The target here is the epoxyqueuosine reductase QueH from an Actinomycetes bacterium, an enzyme that helps make the modified tRNA nucleoside queuosine. The binder is a 94-residue minibinder. Every structure and every outcome below was computed, not measured: no laboratory binding data support them, so they should be read as predictions.

Target sequence: MKGRALLHVCCGPCAIEPVSALSGRWDLTAYYYNPNIHPLREYARRMATAKTFLQSEGVRFLSAPYDPDQYSNAIGEDTARPGRCARCYSLRLSAAACAAQELGVEAFTTTLLVSPYQDREQILEAGREASGRAGVEFLEEDFRPGYRAARQTARERGMYRQKYCGCRYSEEEAPSSTST

Starting design: MKNMLEFMKEIAKKLAEKYGDKFSVKFTLPKDYAPAHLHYSGGTIHFTDEGVKDDEKVELSVFKVNGNLHDFLDEKIITIDDDVDEFLEEVIKK

The two are predicted to dock like this:
Amino acid sequence: MKGRALLHVCCGPCAIEPVSALSGRWDLTAYYYNPNIHPLREYARRMATAKTFLQSEGVRFLSAPYDPDQYSNAIGEDTARPGRCARCYSLRLSAAACAAQELGVEAFTTTLLVSPYQDREQILEAGREASGRAGVEFLEEDFRPGYRAARQTARERGMYRQKYCGCRYSEEEAPSSTST
Amino acid sequence: MKNMLEFMKEIAKKLAEKYGDKFSVKFTLPKDYAPAHLHYSGGTIHFTDEGVKDDEKVELSVFKVNGNLHDFLDEKIITIDDDVDEFLEEVIKK
Repeated sequence: MKGRALLHVCCGPCAIEPVSALSGRWDLTAYYYNPNIHPLREYARRMATAKTFLQSEGVRFLSAPYDPDQYSNAIGEDTARPGRCARCYSLRLSAAACAAQELGVEAFTTTLLVSPYQDREQILEAGREASGRAGVEFLEEDFRPGYRAARQTARERGMYRQKYCGCRYSEEEAPSSTST
Repeated sequence: MKNMLEFMKEIAKKLAEKYGDKFSVKFTLPKDYAPAHLHYSGGTIHFTDEGVKDDEKVELSVFKVNGNLHDFLDEKIITIDDDVDEFLEEVIKK
């Protein structure tokens, strides 16, 4: 019998590798919680992409109401890296752990762990803290080895592929390297 | 004369009037997954009318509200000429 786990989903392409890596061991429920994404149009675009992919994989899809004030309040005046991102990880992983506890599932993890460009150490720290408060196991997975293959799959499927994490501060900071 | 934005708003208003905050709906344009959202949660409705044309297909997604856990129930591709009442009633009875 598979254990039950919650997968926090930041976007559709980001879910490809975690779903593949975890579905053999875990019965997954996806949770889309991303108050950091701005504007509403970007949030909904990413949500729809994730929902469509997760449905195609037979994964139950949950979302939170879009409440960007939760992000604004969590960041406060700390609008620069790395403090902004640390607070954002804490906000989202706290919500994921609480959702996992409410659902009564055994564990949780996040699609944030697939990106080689995110701060893995800060994500792990946020996950451990959320785990301790909610009493739900945080799976410290390393999905990065599947990152390139997942990007190719997303391209082949015509999935929306974003070039920044989704918050307004990261959009302004996005390196011109996306042009190469 | 009916337009797609007003059609989407009317769907959301009917749900809010009949079921309060027990269900939410979201609308998405299939083209490039660009949104034309209506999001209802706790009596708050969020709209965008960017790029919504009257002759477009729109994906209507229905969620059951359980606090901060909005459980996806079902979806349907609709046009401005569709009658969605039967679909909504069947989805919500689940």

In its modelled pose, the starting design laid its strands and loops across a target surface of helices, strands and loops. On one side, the binder's Lys26 and Thr28 sat against the target's Met47 and Ala48, while Pro35 and His37 packed around Leu40, Arg41 and Ala44. Glu50 formed a salt bridge with the target's Arg41. On the other side, the binder's Phe63 and Phe72 packed on the target's Phe61, and Leu69 nestled among Tyr31, Ala99 and Leu103. Charged pairs framed that greasy patch: the binder's Glu59 and Glu75 with the target's Lys51, and its Asp71 with Arg60. Backbone hydrogen bonds linked His70 to the target's Ser63 and Phe72 to Phe61. This design was the first lead, and each mutant was compared with the lead of the moment.

The first mutant, Ala34→Ser + Glu59→Leu, was strongly disfavored by the calculation. Ala34 had only grazed the target's Arg41 and Arg45, but Glu59 had held a salt bridge with Lys51. The model could not place the mutant with confidence, so there were no new contacts to compare. Leucine carries no charge to pair with a lysine, which may have contributed, though the pair of mutations hid which one mattered. The starting design remained the current lead.

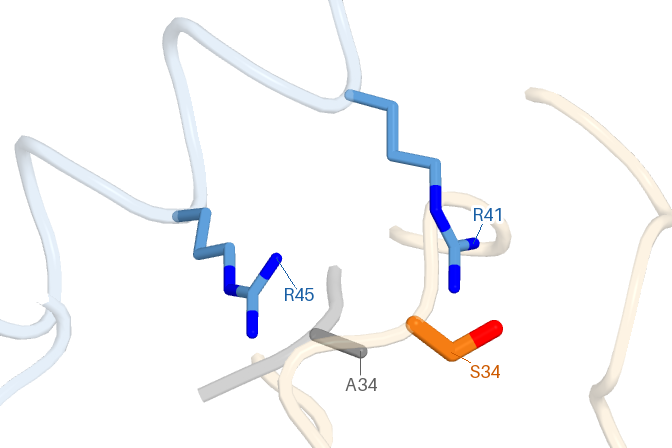
Close-up of Ala34→Ser, with the old side chain in gray, the new one in orange and the target's Arg41 and Arg45 in blue, the mutant laid onto the earlier design's pose. In every panel, a dashed line is a polar contact in that particular model; some don't hold up in repeat predictions, and the text doesn't count them.

Next, His70→Phe + Glu75→His was predicted to diminish binding severely. In the lead, His70 packed on the target's Pro65 and its backbone hydrogen-bonded with that of Ser63, while Glu75 formed a salt bridge with Lys51 and a hydrogen bond to Gln55. Again no reliable pose emerged. Losing a negative charge beside Lys51 probably hurt, but the two mutations cannot be separated. The lead did not change.

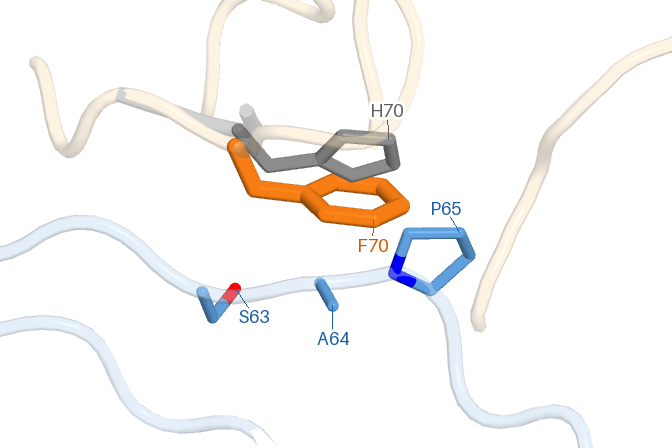
Close-up of His70→Phe with the target's Ser63, Ala64 and Pro65, the mutant laid onto the earlier design's pose.

With Ala34→Ser made alone, predicted affinity held about level. The new serine still only brushed the target's Arg41. Elsewhere, the binder's Tyr33 began packing on Ala48 and His39 let go of Pro65. Since this mutation by itself cost almost nothing, Glu59→Leu looks like the likelier culprit in the first mutant. Serine was not carried forward, and the starting design stayed in the lead.

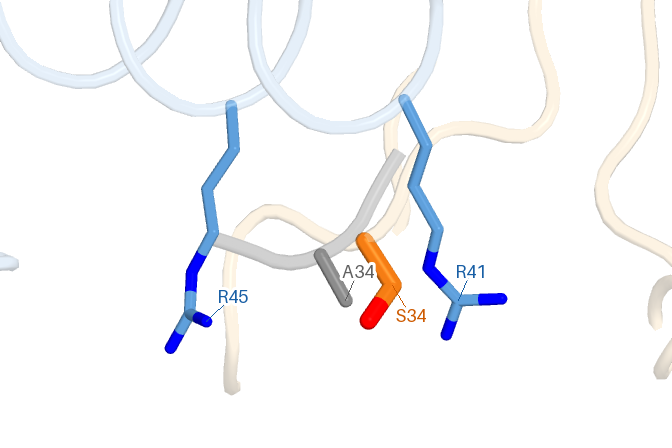
Close-up of Ala34→Ser with the target's Arg41 and Arg45.

Thr28→Asp left the modelled interface neither clearly better nor clearly worse. Thr28 had packed on the target's Ala48; Asp28 made no steady contact, and the whole pose shifted. The binder's Glu50 moved its salt bridge from Arg41 to Arg45, and Ala34 picked up Leu40, while Lys26 lost Met47 and His39 lost Pro65. These gains and losses may have roughly cancelled. The lead was kept as it was.

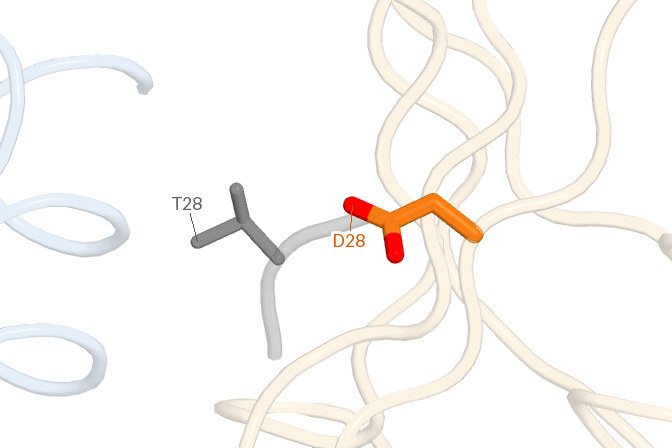
Close-up of Thr28→Asp, the old binder laid onto the new pose, with no target residue close enough to be drawn.

For Glu50→Tyr, predicted affinity fell. Glu50 had packed on the target's Arg41 and formed a salt bridge with it; Tyr50 merely skimmed Arg45 and Ala48. The pose shifted as well, and Lys26, His39 and Leu69 each lost a packing contact. The simplest inference is charge: tyrosine is neutral and cannot replace glutamate's attraction to an arginine. The starting design was still the lead.

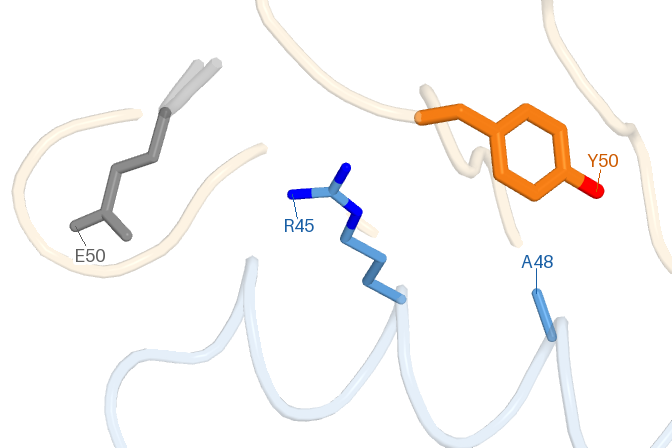
Close-up of Glu50→Tyr with the target's Arg45 and Ala48, the old binder laid onto the new pose.

Ile45→Glu + Thr48→Ile was favored by the calculation. Neither original residue had a steady contact with the target. Glu45 still had none, but Ile48 packed on the target's Leu40, and Ala34 now packed on Arg41. An oily isoleucine suits an oily leucine, which probably helped, although the share due to Glu45 is unknown. Both mutations were carried forward in a new lead.

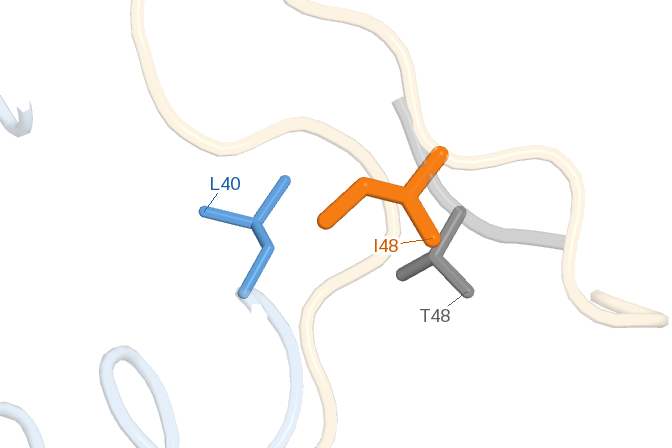
Close-up of Thr48→Ile with the target's Leu40.

On that lead, Leu69→Asn was predicted to cause a large loss of binding. Leu69 had packed against the target's Tyr31, Ala99, Glu102 and Leu103, a largely greasy setting. With asparagine there, the model found no placement it could trust. A polar side chain is a poor substitute for leucine in such company, and here a single mutation was responsible. The lead kept its leucine.

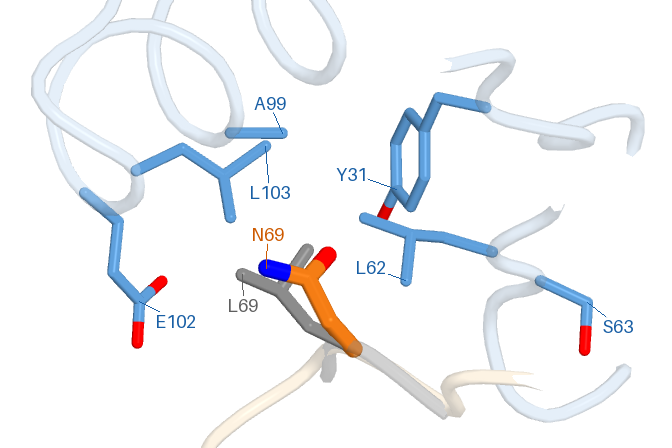
Close-up of Leu69→Asn with the target's Tyr31, Leu62, Ser63, Ala99, Glu102 and Leu103, the mutant laid onto the earlier design's pose.

The modelled interface deteriorated badly with Tyr33→Leu + Ser61→Tyr. Both original residues touched the target only lightly, Tyr33 at Arg41 and Ser61 at Lys51, yet the mutant had no dependable pose. Such slight contacts do not explain so large a drop, and the result does not say which mutation caused it. Neither was kept.

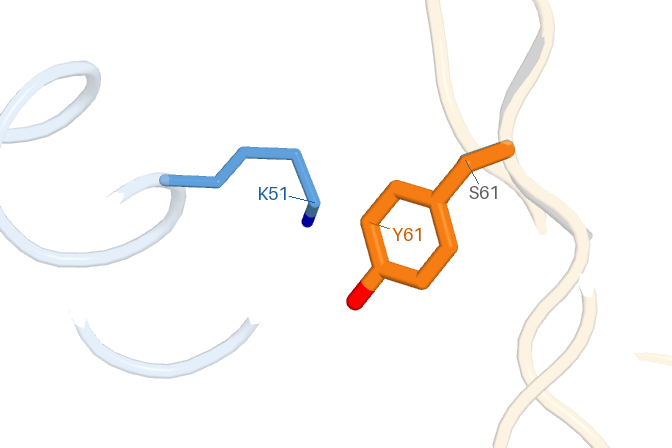
Close-up of Ser61→Tyr with the target's Lys51, the mutant laid onto the earlier design's pose.

Phe72→Asn, a single mutation, was heavily disfavored by the calculation. Phe72 had packed on the target's Lys51, Gln55 and Phe61, with a backbone hydrogen bond to Phe61's backbone. The asparagine version could not be positioned confidently. Asparagine is smaller and polar, and it lacks the aromatic ring that had lain against Phe61, a plausible reason for the loss. The current lead retained Phe72.

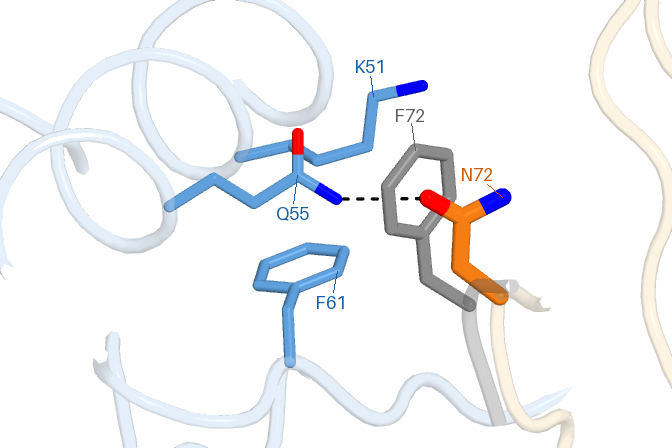
Close-up of Phe72→Asn with the target's Lys51, Gln55 and Phe61.

Asp32→Ser + Phe72→Trp also sent predicted affinity down steeply. This time the contacts looked intact: Trp72 packed on the same three target residues and kept the backbone hydrogen bond with Phe61, and Ser32 brushed Arg45 much as Asp32 had. The contacts therefore do not account for the result, and the blame cannot be divided between the two mutations. The lead was unchanged.

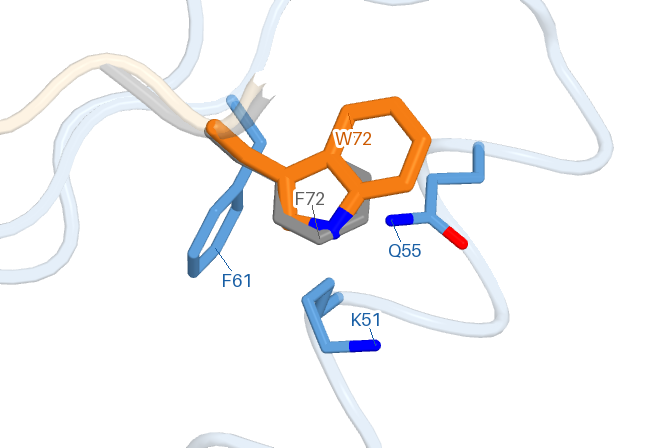
Close-up of Phe72→Trp with the target's Lys51, Gln55 and Phe61.

With Lys26→Leu, predicted affinity rose. Lys26 had packed on the target's Met47; Leu26 packed on Ala48 instead. The binder's Tyr33 gained Thr52 and His46 gained Leu40, while Ala34 lost Arg41 and Leu69 lost Ala99. A hydrophobic side chain is probably more at ease than a charged one beside methionine and alanine. Leu26 joined Glu45 and Ile48 in the new lead.

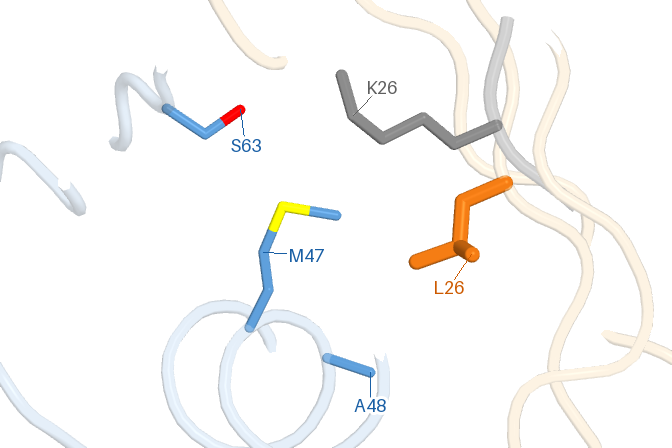
Close-up of Lys26→Leu with the target's Met47, Ala48 and Ser63.

Phe63→Lys + Asn68→Val was predicted to weaken binding greatly. Phe63 had packed on the target's Phe61, whereas Lys63 only grazed Ser63. Val68 did gain a backbone hydrogen bond to Tyr31, but the binder's Tyr40 lost both its packing on Pro65 and its hydrogen bond to the backbone of Tyr66. Swapping an aromatic ring for a charge beside Phe61 may have been costly, though Val68 came with it. The lead stood.

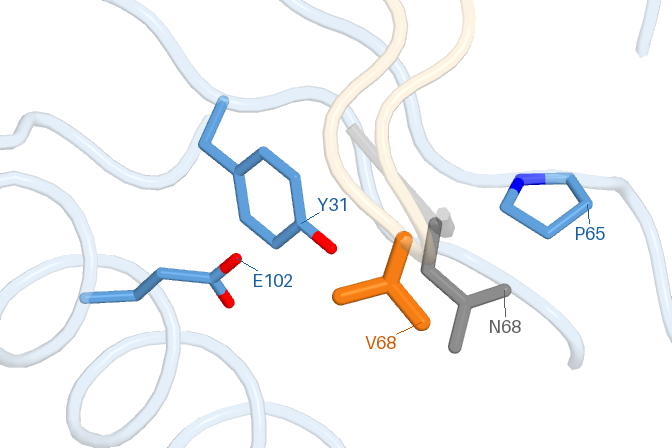
Close-up of Asn68→Val with the target's Tyr31, Pro65 and Glu102.

Ala34→Ser, now made on the lead carrying Leu26, Glu45 and Ile48, was predicted to boost binding. The contact remained light: Ala34 had brushed the target's Arg41, and Ser34 brushed both Arg41 and Arg45. A small polar side chain is compatible with two arginines, but that does not explain why the same mutation made little difference on the starting design. The surroundings evidently mattered. Ser34 was carried forward.

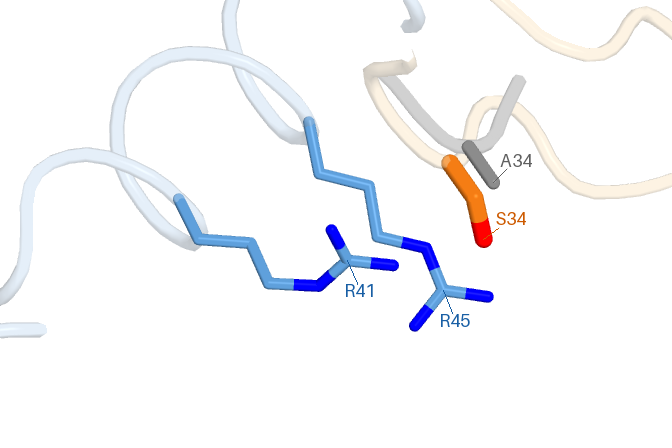
Close-up of Ala34→Ser with the target's Arg41 and Arg45.

Phe63→Met + Asp71→Glu brought a large predicted loss. Glu71 kept the salt bridge with the target's Arg60 and the packing on Leu62. Met63, however, lost Phe61 and only skimmed Ser63. Farther off, Leu26 lost Ala48, and Asp32 lost its backbone hydrogen bond to Arg45. Methionine is hydrophobic but not aromatic, so the missing ring is one possible reason; the longer acid at 71 cannot be cleared. The lead kept Phe63 and Asp71.

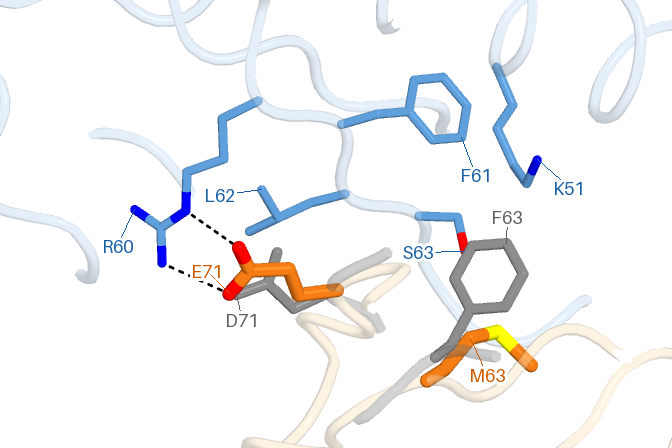
Close-up of Phe63→Met + Asp71→Glu with the target's Lys51, Arg60, Phe61, Leu62 and Ser63.

Asn68→Gly + His70→Pro was strongly disfavored by the calculation. Asn68 had lightly touched the target's Tyr31, Ser63, Ala64 and Pro65, while His70 packed on Pro65 and shared a backbone hydrogen bond with Ser63. No confident placement survived. Proline has less capacity for backbone hydrogen bonding than other residues, which may have undermined that link, but glycine's part is unresolved. Neither mutation was retained.

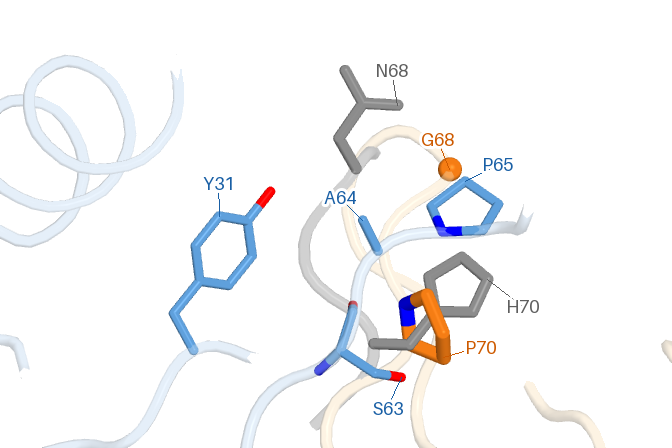
Close-up of Asn68→Gly + His70→Pro with the target's Tyr31, Ser63, Ala64 and Pro65, the mutant laid onto the earlier design's pose.

The overall best was therefore the starting design with Lys26→Leu, Ala34→Ser, Ile45→Glu and Thr48→Ile. Its predicted affinity was far above that of the start, and its modelled interface was confident. Asp49 now formed the salt bridge with the target's Arg41, and Tyr33 packed on Ala48, Thr49, Thr52 and Met159.

Final design: MKNMLEFMKEIAKKLAEKYGDKFSVLFTLPKDYSPAHLHYSGGTEHFIDEGVKDDEKVELSVFKVNGNLHDFLDEKIITIDDDVDEFLEEVIKK

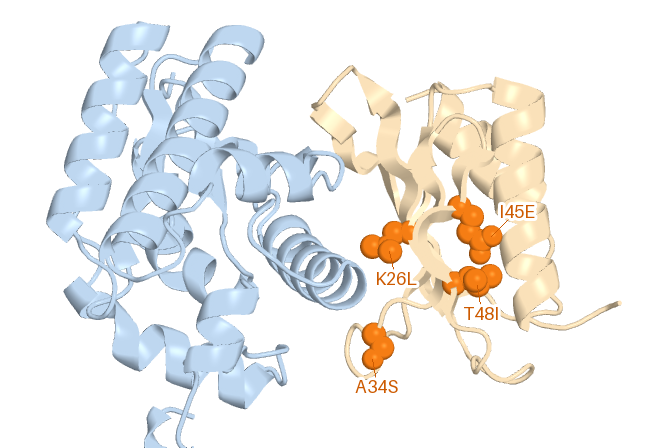
The whole final complex, with the target in pale blue, the binder in pale orange and the side chains that differ from the start as orange spheres.

What the predictions favor for this target is a greasy core with charges around it. The clearest evidence concerns binder positions 69 and 72, where asparagine alone was ruinous: leucine suits the pocket around the target's Tyr31 and Leu103, and phenylalanine suits Phe61. Even tryptophan at 72 fared badly, though alongside Asp32→Ser. Phenylalanine at 63 also seems worth keeping, since lysine and methionine both failed there, each with a partner mutation.

Around that core, acids suit the target's basic residues: Glu59 and Glu75 face Lys51, and Asp71 faces Arg60. Removing the charge at 59 or 75 accompanied large losses, always in pairs, with the case against leucine at 59 strengthened by serine 34 being harmless alone. An acid near Arg41 also looks useful, as tyrosine at 50 weakened the starting design. Position 70 should probably keep its histidine, because phenylalanine and proline both failed in paired mutants.

At the other edge, the predictions favor leucine at 26 beside Met47 and Ala48, and they are consistent with isoleucine at 48 against Leu40, though that gain was shared with Glu45. Serine at 34 helped only in the improved background, a reminder that a mutation's value can depend on what surrounds it. The main things to avoid are polar side chains in the greasy core, neutral ones where an acid meets a lysine or arginine, and the assumption that preserved contacts guarantee preserved affinity.